Mutating a minibinder against a Gracilibacillus competence protein

The binder covered two helical stretches of this Gracilibacillus competence protein and their neighbouring loops, a surface mixing exposed hydrophobic side chains with charged ones. Nothing here was made or assayed; all structures and outcomes were computed.

Target: MTTIYRITDKTLAILPKRDVHVRTEIIEMEQEIDHTSAPFQIIKENCIHYGANYEGRKKSVQHHLDFHQKTPIPMAVSKGLYAIPTESPHNYDCSWLFFHGIKDTFLQPDGLPAVRLINERILNIDISLYTLQTQYDRAGMCKVVFEQLDE

Starting binder, 84 residues: MKEKEKKELKKEMKEEAKELIRLFKKIKKMDNPEAKKMFVERFESIKKHAKENGFEKIVKELDEFTKNNLPELIKELKKKKKKQ

Modelled complex:
């Protein structure tokens, strides 16, 4: 029986791993969990759990905000869960961050872009700092727009 | 910054500029002052970054868009920024 991981407000990031058996590292507020499902599979399963599939949620964001590539996903508006892809979801290197879980983005002293999570863990993400900041801002706009729609 | 990295940044900023132009059509119809504020802040940020990196063609396109499309929205948000 495949264990299903439920994304909650404790979930901060979902990261790909290059291993035959463990495909994902999940970072929560107080623990780290290894999982056999790939990151995008976890995202799609949780979209359904929270009431609509991934594709429908993506179309809704495109309709309201015209974000077509690397579209942030309002997974559960009432719980504040907005999933942020770092690349194309079909790319093996795509990580998923959660808007509530990001403390800031910055360049480390060696010039590498990084995300600091609210539990103080620092993640190196192999995309430009500009792209990280853009994705964060797009997710923030999703939050503001979709919260109003849910009122 | 390496020439390859600067070329990739320019490409990314061109894509974001196009996205902002499309987003404007959606945002202007919304009764959502906070979304409008975030839109203008993103617009000003991309223009500042393009200017700092010497991407003058992008700056010119964004300035033309501002002149032609944003005067009422910017005026509205300037009034709301008094308390900052």

Each candidate was built on the best design so far, called the template. Mutated residues are always the binder's, and the partners they contact are the target's.

1. The first candidate combined p.Glu34Thr and p.Arg42Lys in helix 2, where Glu34 lay against Val144 and Arg42 against Arg138. The pair was predicted to be an improvement and became the template. Thr34 kept Val144, while Lys42 formed a salt bridge with Asp137. Trading a like-charged neighbour for an opposite charge may have helped, though neither mutation was tried alone.

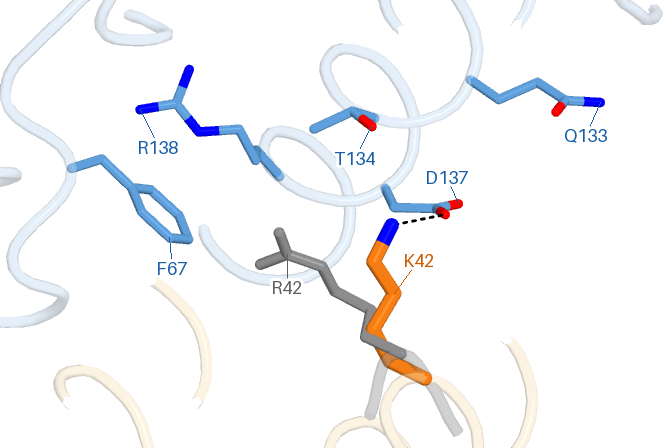
p.Arg42Lys near target Asp137 and Arg138, with the old side chain gray, the new one orange and target residues blue. Only one of the repeated predictions is pictured each time, with dashes for its possible hydrogen bonds; only those that persist from model to model count as bonds in the text.

2. Next came p.Met13Phe, in helix 1 against Tyr130, and p.Phe39Tyr, in helix 2 grazing Met141. The modelled binder underperformed the template. Both rings kept those partners, but binder Glu12 lost Tyr130 and binder Arg22 lost Asp66. Perhaps a rigid ring at 13 fitted less well than flexible methionine.

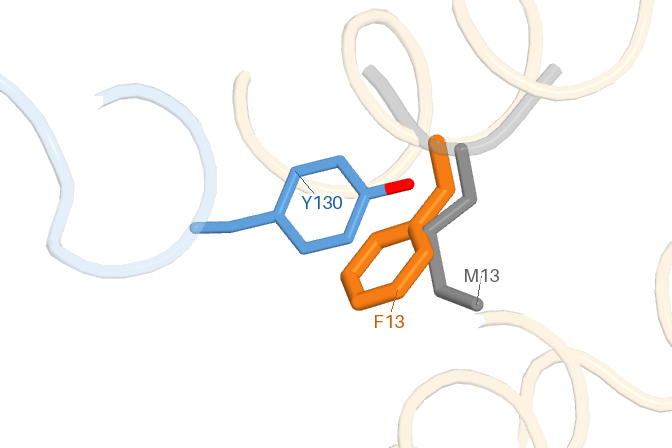
p.Met13Phe beside target Tyr130.

3. p.Leu23Tyr and p.Met38Asp altered a helix 1 leucine touching Leu65 and Phe67, and a helix 2 methionine covering Gly140, Met141 and Val144. Expected binding was diminished. The binder shifted, Tyr23 moved onto Met141, Val144 and Val145, and Asp38 had no stable partner. A short, charged side chain probably suited that greasy patch poorly.

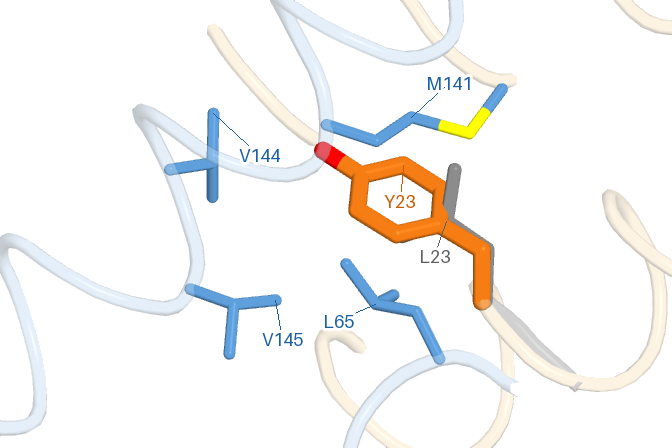
p.Leu23Tyr with target Leu65, Met141, Val144 and Val145, the old binder laid onto the new pose.

4. This candidate carried p.Glu5Lys, p.Arg22Leu, p.Lys42Leu and p.Ile46Leu. Glu5 had no lasting contact, Arg22 paired with Asp66, Lys42 paired with Asp137, and Ile46 brushed Tyr130. The predicted hold was tighter, making this the new template. Lys5 bridged to Asp126, Leu22 rested on Asp66, Leu42 on Phe67 and Thr134, and Leu46 on Tyr130. Binder Glu12 and Glu16 gained salt bridges to Lys70 and Arg138. Better hydrophobic packing and new charge pairs plausibly outweighed the two bridges surrendered.

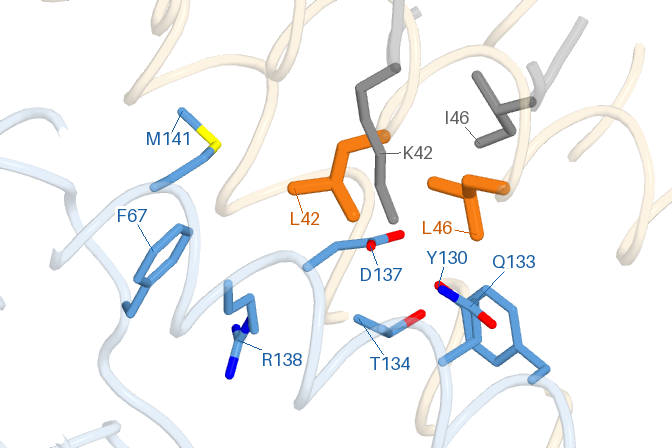
p.Lys42Leu and p.Ile46Leu facing target Phe67, Tyr130 and Thr134.

5. p.Lys5Arg changed the partner of Asp126, and p.Met38Ser the residue spanning Gly140, Met141 and Val144. In a word, the prediction was worse. Arg5 lost the salt bridge despite keeping its charge, and Ser38 reached only Met141, presumably being too small to cover the patch.

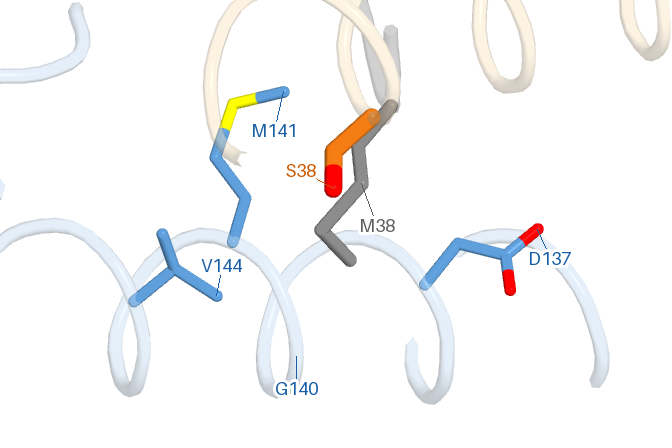
p.Met38Ser over target Gly140, Met141 and Val144.

6. p.Glu12Arg and p.Leu22Asn replaced a glutamate bonded to Lys70 and Thr131 and a leucine lying on Asp66. Computed binding took a step backward from the template. Asn22 hydrogen-bonded to Asp66, but Arg12 found no steady partner, and the bridges from binder Lys5 and Glu16 disappeared. Losing the acid beside Lys70 was a likely cost.

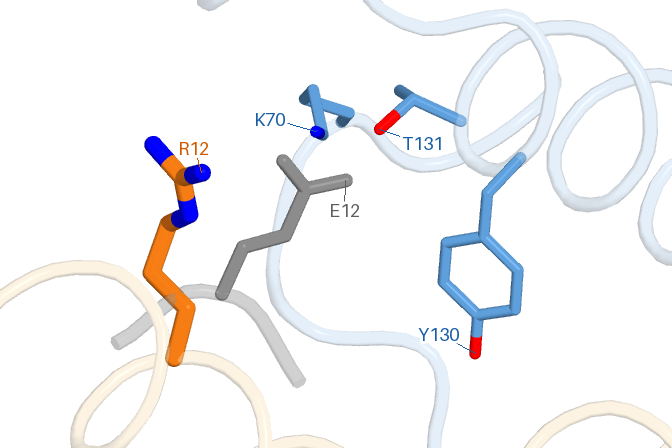
p.Glu12Arg near target Lys70 and Thr131.

7. p.Glu16Asp shortened the partner of Arg138, while p.Ile27Val trimmed a helix 1 residue skimming Met141. The prediction was a wash, and the template stayed. Asp16 kept the salt bridge and added a hydrogen bond to Tyr130; Val27 still skimmed Met141. Charge seemed to matter more than length at 16.

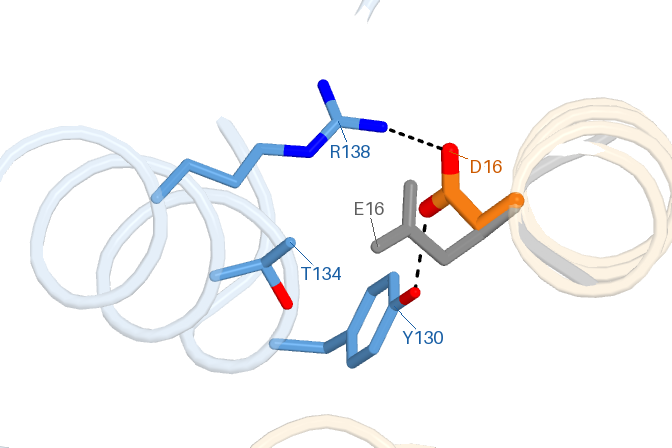
p.Glu16Asp with target Tyr130 and Arg138.

8. p.Leu23Gly removed the side chain on Leu65 and Phe67, and p.His49Asn changed a helix 2 neighbour of Tyr130. The modelled binder roughly matched the template, which was retained. Asn49 still met Tyr130, and binder Lys26 gained packing on His63, but Gly23 only brushed Leu65 and Asp66. Leucine's packing was apparently dispensable here, for reasons the contacts left unclear.

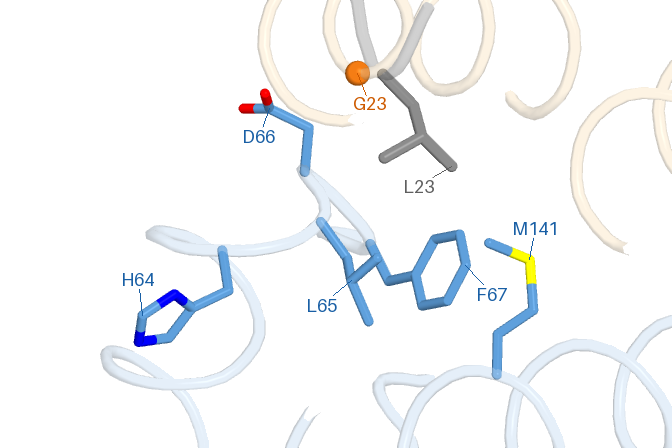
p.Leu23Gly opposite target Leu65, Asp66 and Phe67.

9. p.Glu15Asp, p.Leu23Ala, p.Met38Phe and p.Leu42Lys came together. Glu15 had no regular partner, Leu23 touched Leu65 and Phe67, Met38 covered Gly140, Met141 and Val144, and Leu42 met Phe67 and Thr134. Expected binding was greatly diminished. Asp15 stayed unengaged and Ala23 made only glancing contacts. Phe38 lost Val144, and Lys42 hydrogen-bonded to Thr134 but lost Phe67. Since glycine had been tolerated at 23, the helix 2 changes were the likelier culprits.

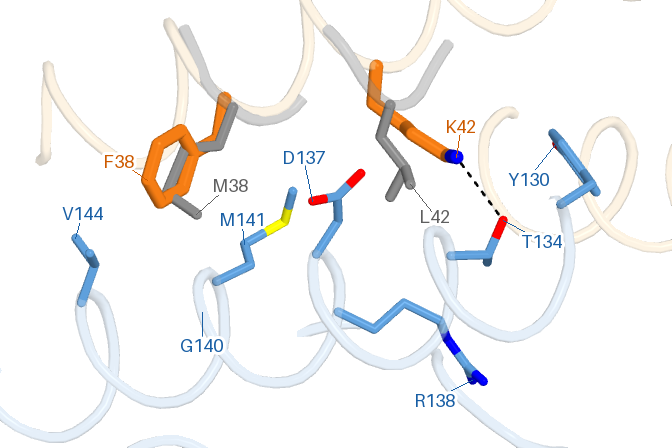
p.Met38Phe and p.Leu42Lys near target Thr134, Gly140, Met141 and Val144.

10. p.Leu23Ile altered the contact with Leu65 and Phe67, and p.Lys26Phe replaced a lysine bonded to Asp66 and the His63 backbone. The predicted hold was much looser. Ile23 kept only Phe67, while Phe26 merely grazed His63 and His64. Phenylalanine could supply neither of lysine's polar bonds, which probably contributed.

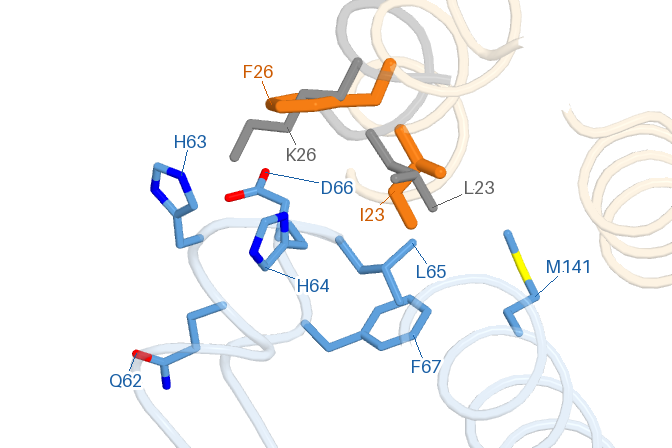
p.Leu23Ile and p.Lys26Phe along target His63 to Phe67.

11. p.Glu19Arg and p.Leu42Asn were next. Glu19 had paired with Arg138 and hydrogen-bonded to the backbone of His68 and Gln69; Leu42 had touched Phe67 and Thr134. The model's verdict was far worse. Arg19 lay against Asp66, Phe67 and Arg138 without those bonds, and Asn42 touched only Asp137. Repulsion from Arg138 and lost hydrophobic packing could both have hurt.

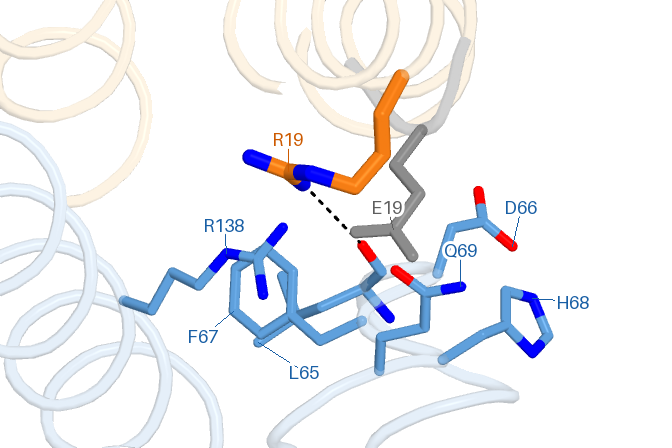
p.Glu19Arg near target His68, Gln69 and Arg138.

12. p.Met13Tyr and p.Leu46Trp changed two residues resting on Tyr130. In predicted binding, this fell behind the template. Tyr13 lost steady contact, Trp46 hardly reached Tyr130, and binder Glu12 lost its Lys70 bridge. As in candidate 2, larger rings seemed to fit this spot less well than aliphatic chains.

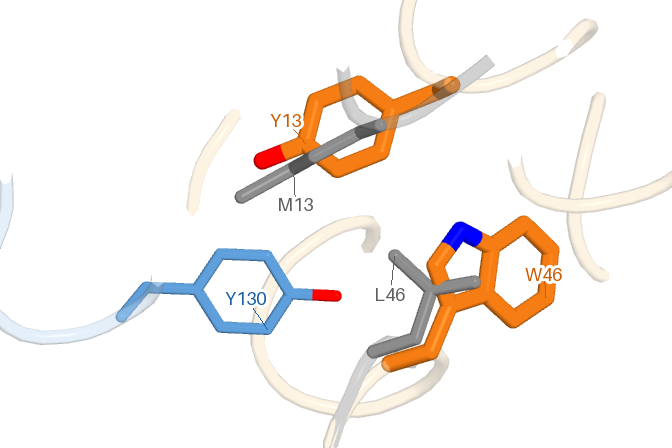
p.Leu46Trp and p.Met13Tyr around target Tyr130.

13. This candidate combined p.Met13Leu, p.Leu22Met, p.Leu23Lys and p.Ala35Asp. The first three positions had touched Tyr130, Asp66, and Leu65 with Phe67, respectively; Ala35 in helix 2 sat just off Met141, Val144 and Val145. The set was predicted to be a major setback. No reliable binding arrangement emerged, so there were no contacts to interpret. Placing two charges against hydrophobic surface was one possible cause.

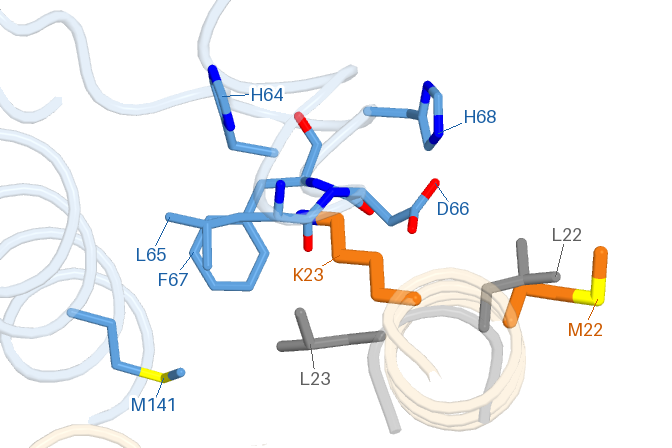
p.Leu23Lys and p.Leu22Met near target Leu65, Asp66 and Phe67, the variant laid onto the earlier design's pose.

14. p.Leu23Phe and p.Ala35Gln enlarged the leucine on Leu65 and Phe67 and the alanine near Met141, Val144 and Val145. The modelled binder fell far short of the template. Phe23 touched Leu65 and Asp66 but not Phe67, and Gln35 brushed His64 and Val145. Binder Leu22 and Lys26 lost packing on Asp66, and binder Met30 lost Val145, suggesting that the bulk displaced neighbours.

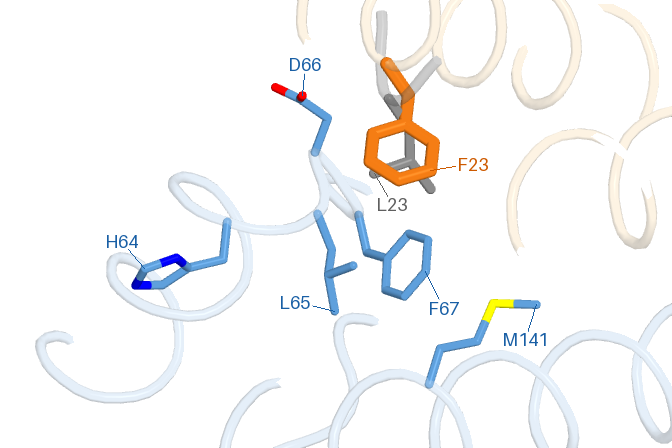
p.Leu23Phe beside target Leu65, Asp66 and Phe67.

15. p.Leu9Ile, p.Glu19Asn, p.Leu23His and p.Met30Ala came next. Leu9 had skimmed Ser128, Tyr130 and Thr131, Glu19 had bound Arg138 and the His68–Gln69 backbone, Leu23 had met Leu65 and Phe67, and loop residue Met30 had touched Val145. Expected binding dropped sharply. Ile9 settled on Ser128, Asn19 hydrogen-bonded to Gln69, and His23 to Asp66 and the Leu65 backbone, while Ala30 lost contact. The new bonds apparently could not offset the missing Arg138 bridge and hydrophobic contacts.

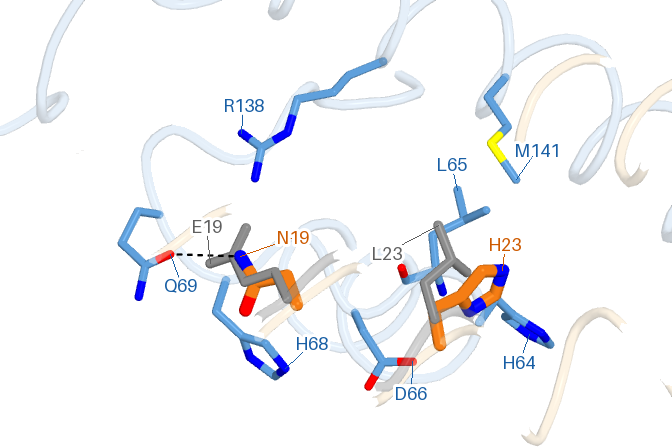
p.Glu19Asn and p.Leu23His with target Leu65, Asp66, Gln69 and Arg138.

16. p.Glu12His, p.Met38Ile, p.Ser45Ile and p.His49Phe were combined. Glu12 had bound Lys70 and Thr131, Met38 had covered Gly140, Met141 and Val144, Ser45 had grazed Tyr130, and His49 had rested on it. The predicted hold was looser. Ile45 and Phe49 both met Tyr130, but His12 disengaged and Ile38 traded Val144 for Asp137. The bridges from binder Lys5 and Glu16 also vanished, losses that probably outweighed the added packing.

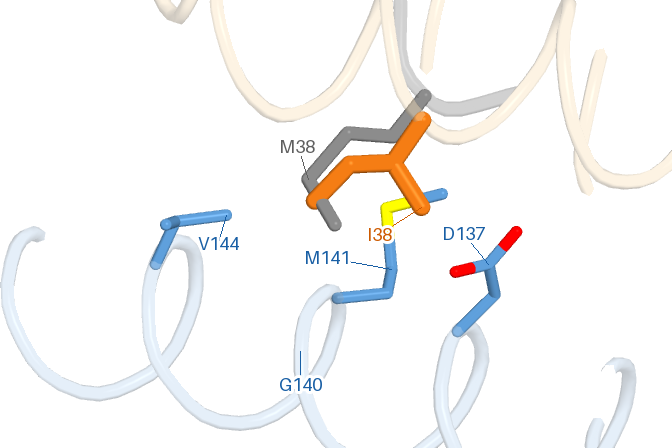
p.Met38Ile over target Asp137, Gly140, Met141 and Val144.

The best design overall was candidate 4, with a confidently modelled interface and better predicted binding than the start. It carried p.Glu5Lys, p.Arg22Leu, p.Glu34Thr, p.Arg42Leu and p.Ile46Leu.

Final binder: MKEKKKKELKKEMKEEAKELILLFKKIKKMDNPTAKKMFVELFESLKKHAKENGFEKIVKELDEFTKNNLPELIKELKKKKKKQ

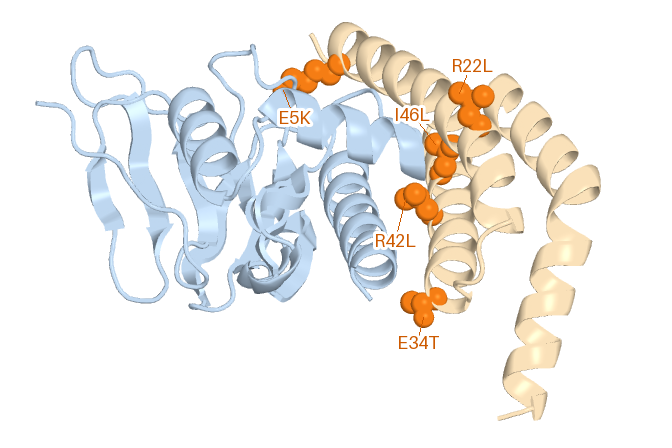
The final complex, target pale blue and binder pale orange, with side chains that differ from the start as orange spheres.

So what did this target want? Mutations always came in groups, so each preference is an inference. The predictions favored aliphatic side chains on its hydrophobic patches: binder Met38 across Gly140, Met141 and Val144, Leu42 on Phe67 and Thr134, and Met13 and Leu46 around Tyr130. They also favored matched charges: binder Glu12 for Lys70, Glu19 and an acid at 16 for Arg138, Lys26 for Asp66, and possibly Lys5 for Asp126. Position 23 accepted leucine or glycine, though every other replacement there appeared in a candidate predicted to bind less well. The changes to avoid were removing the acids at 12 and 19, replacing Met38 or Lys26, making Leu42 polar, enlarging Ala35, and putting aromatic rings at 13, 23 or 46.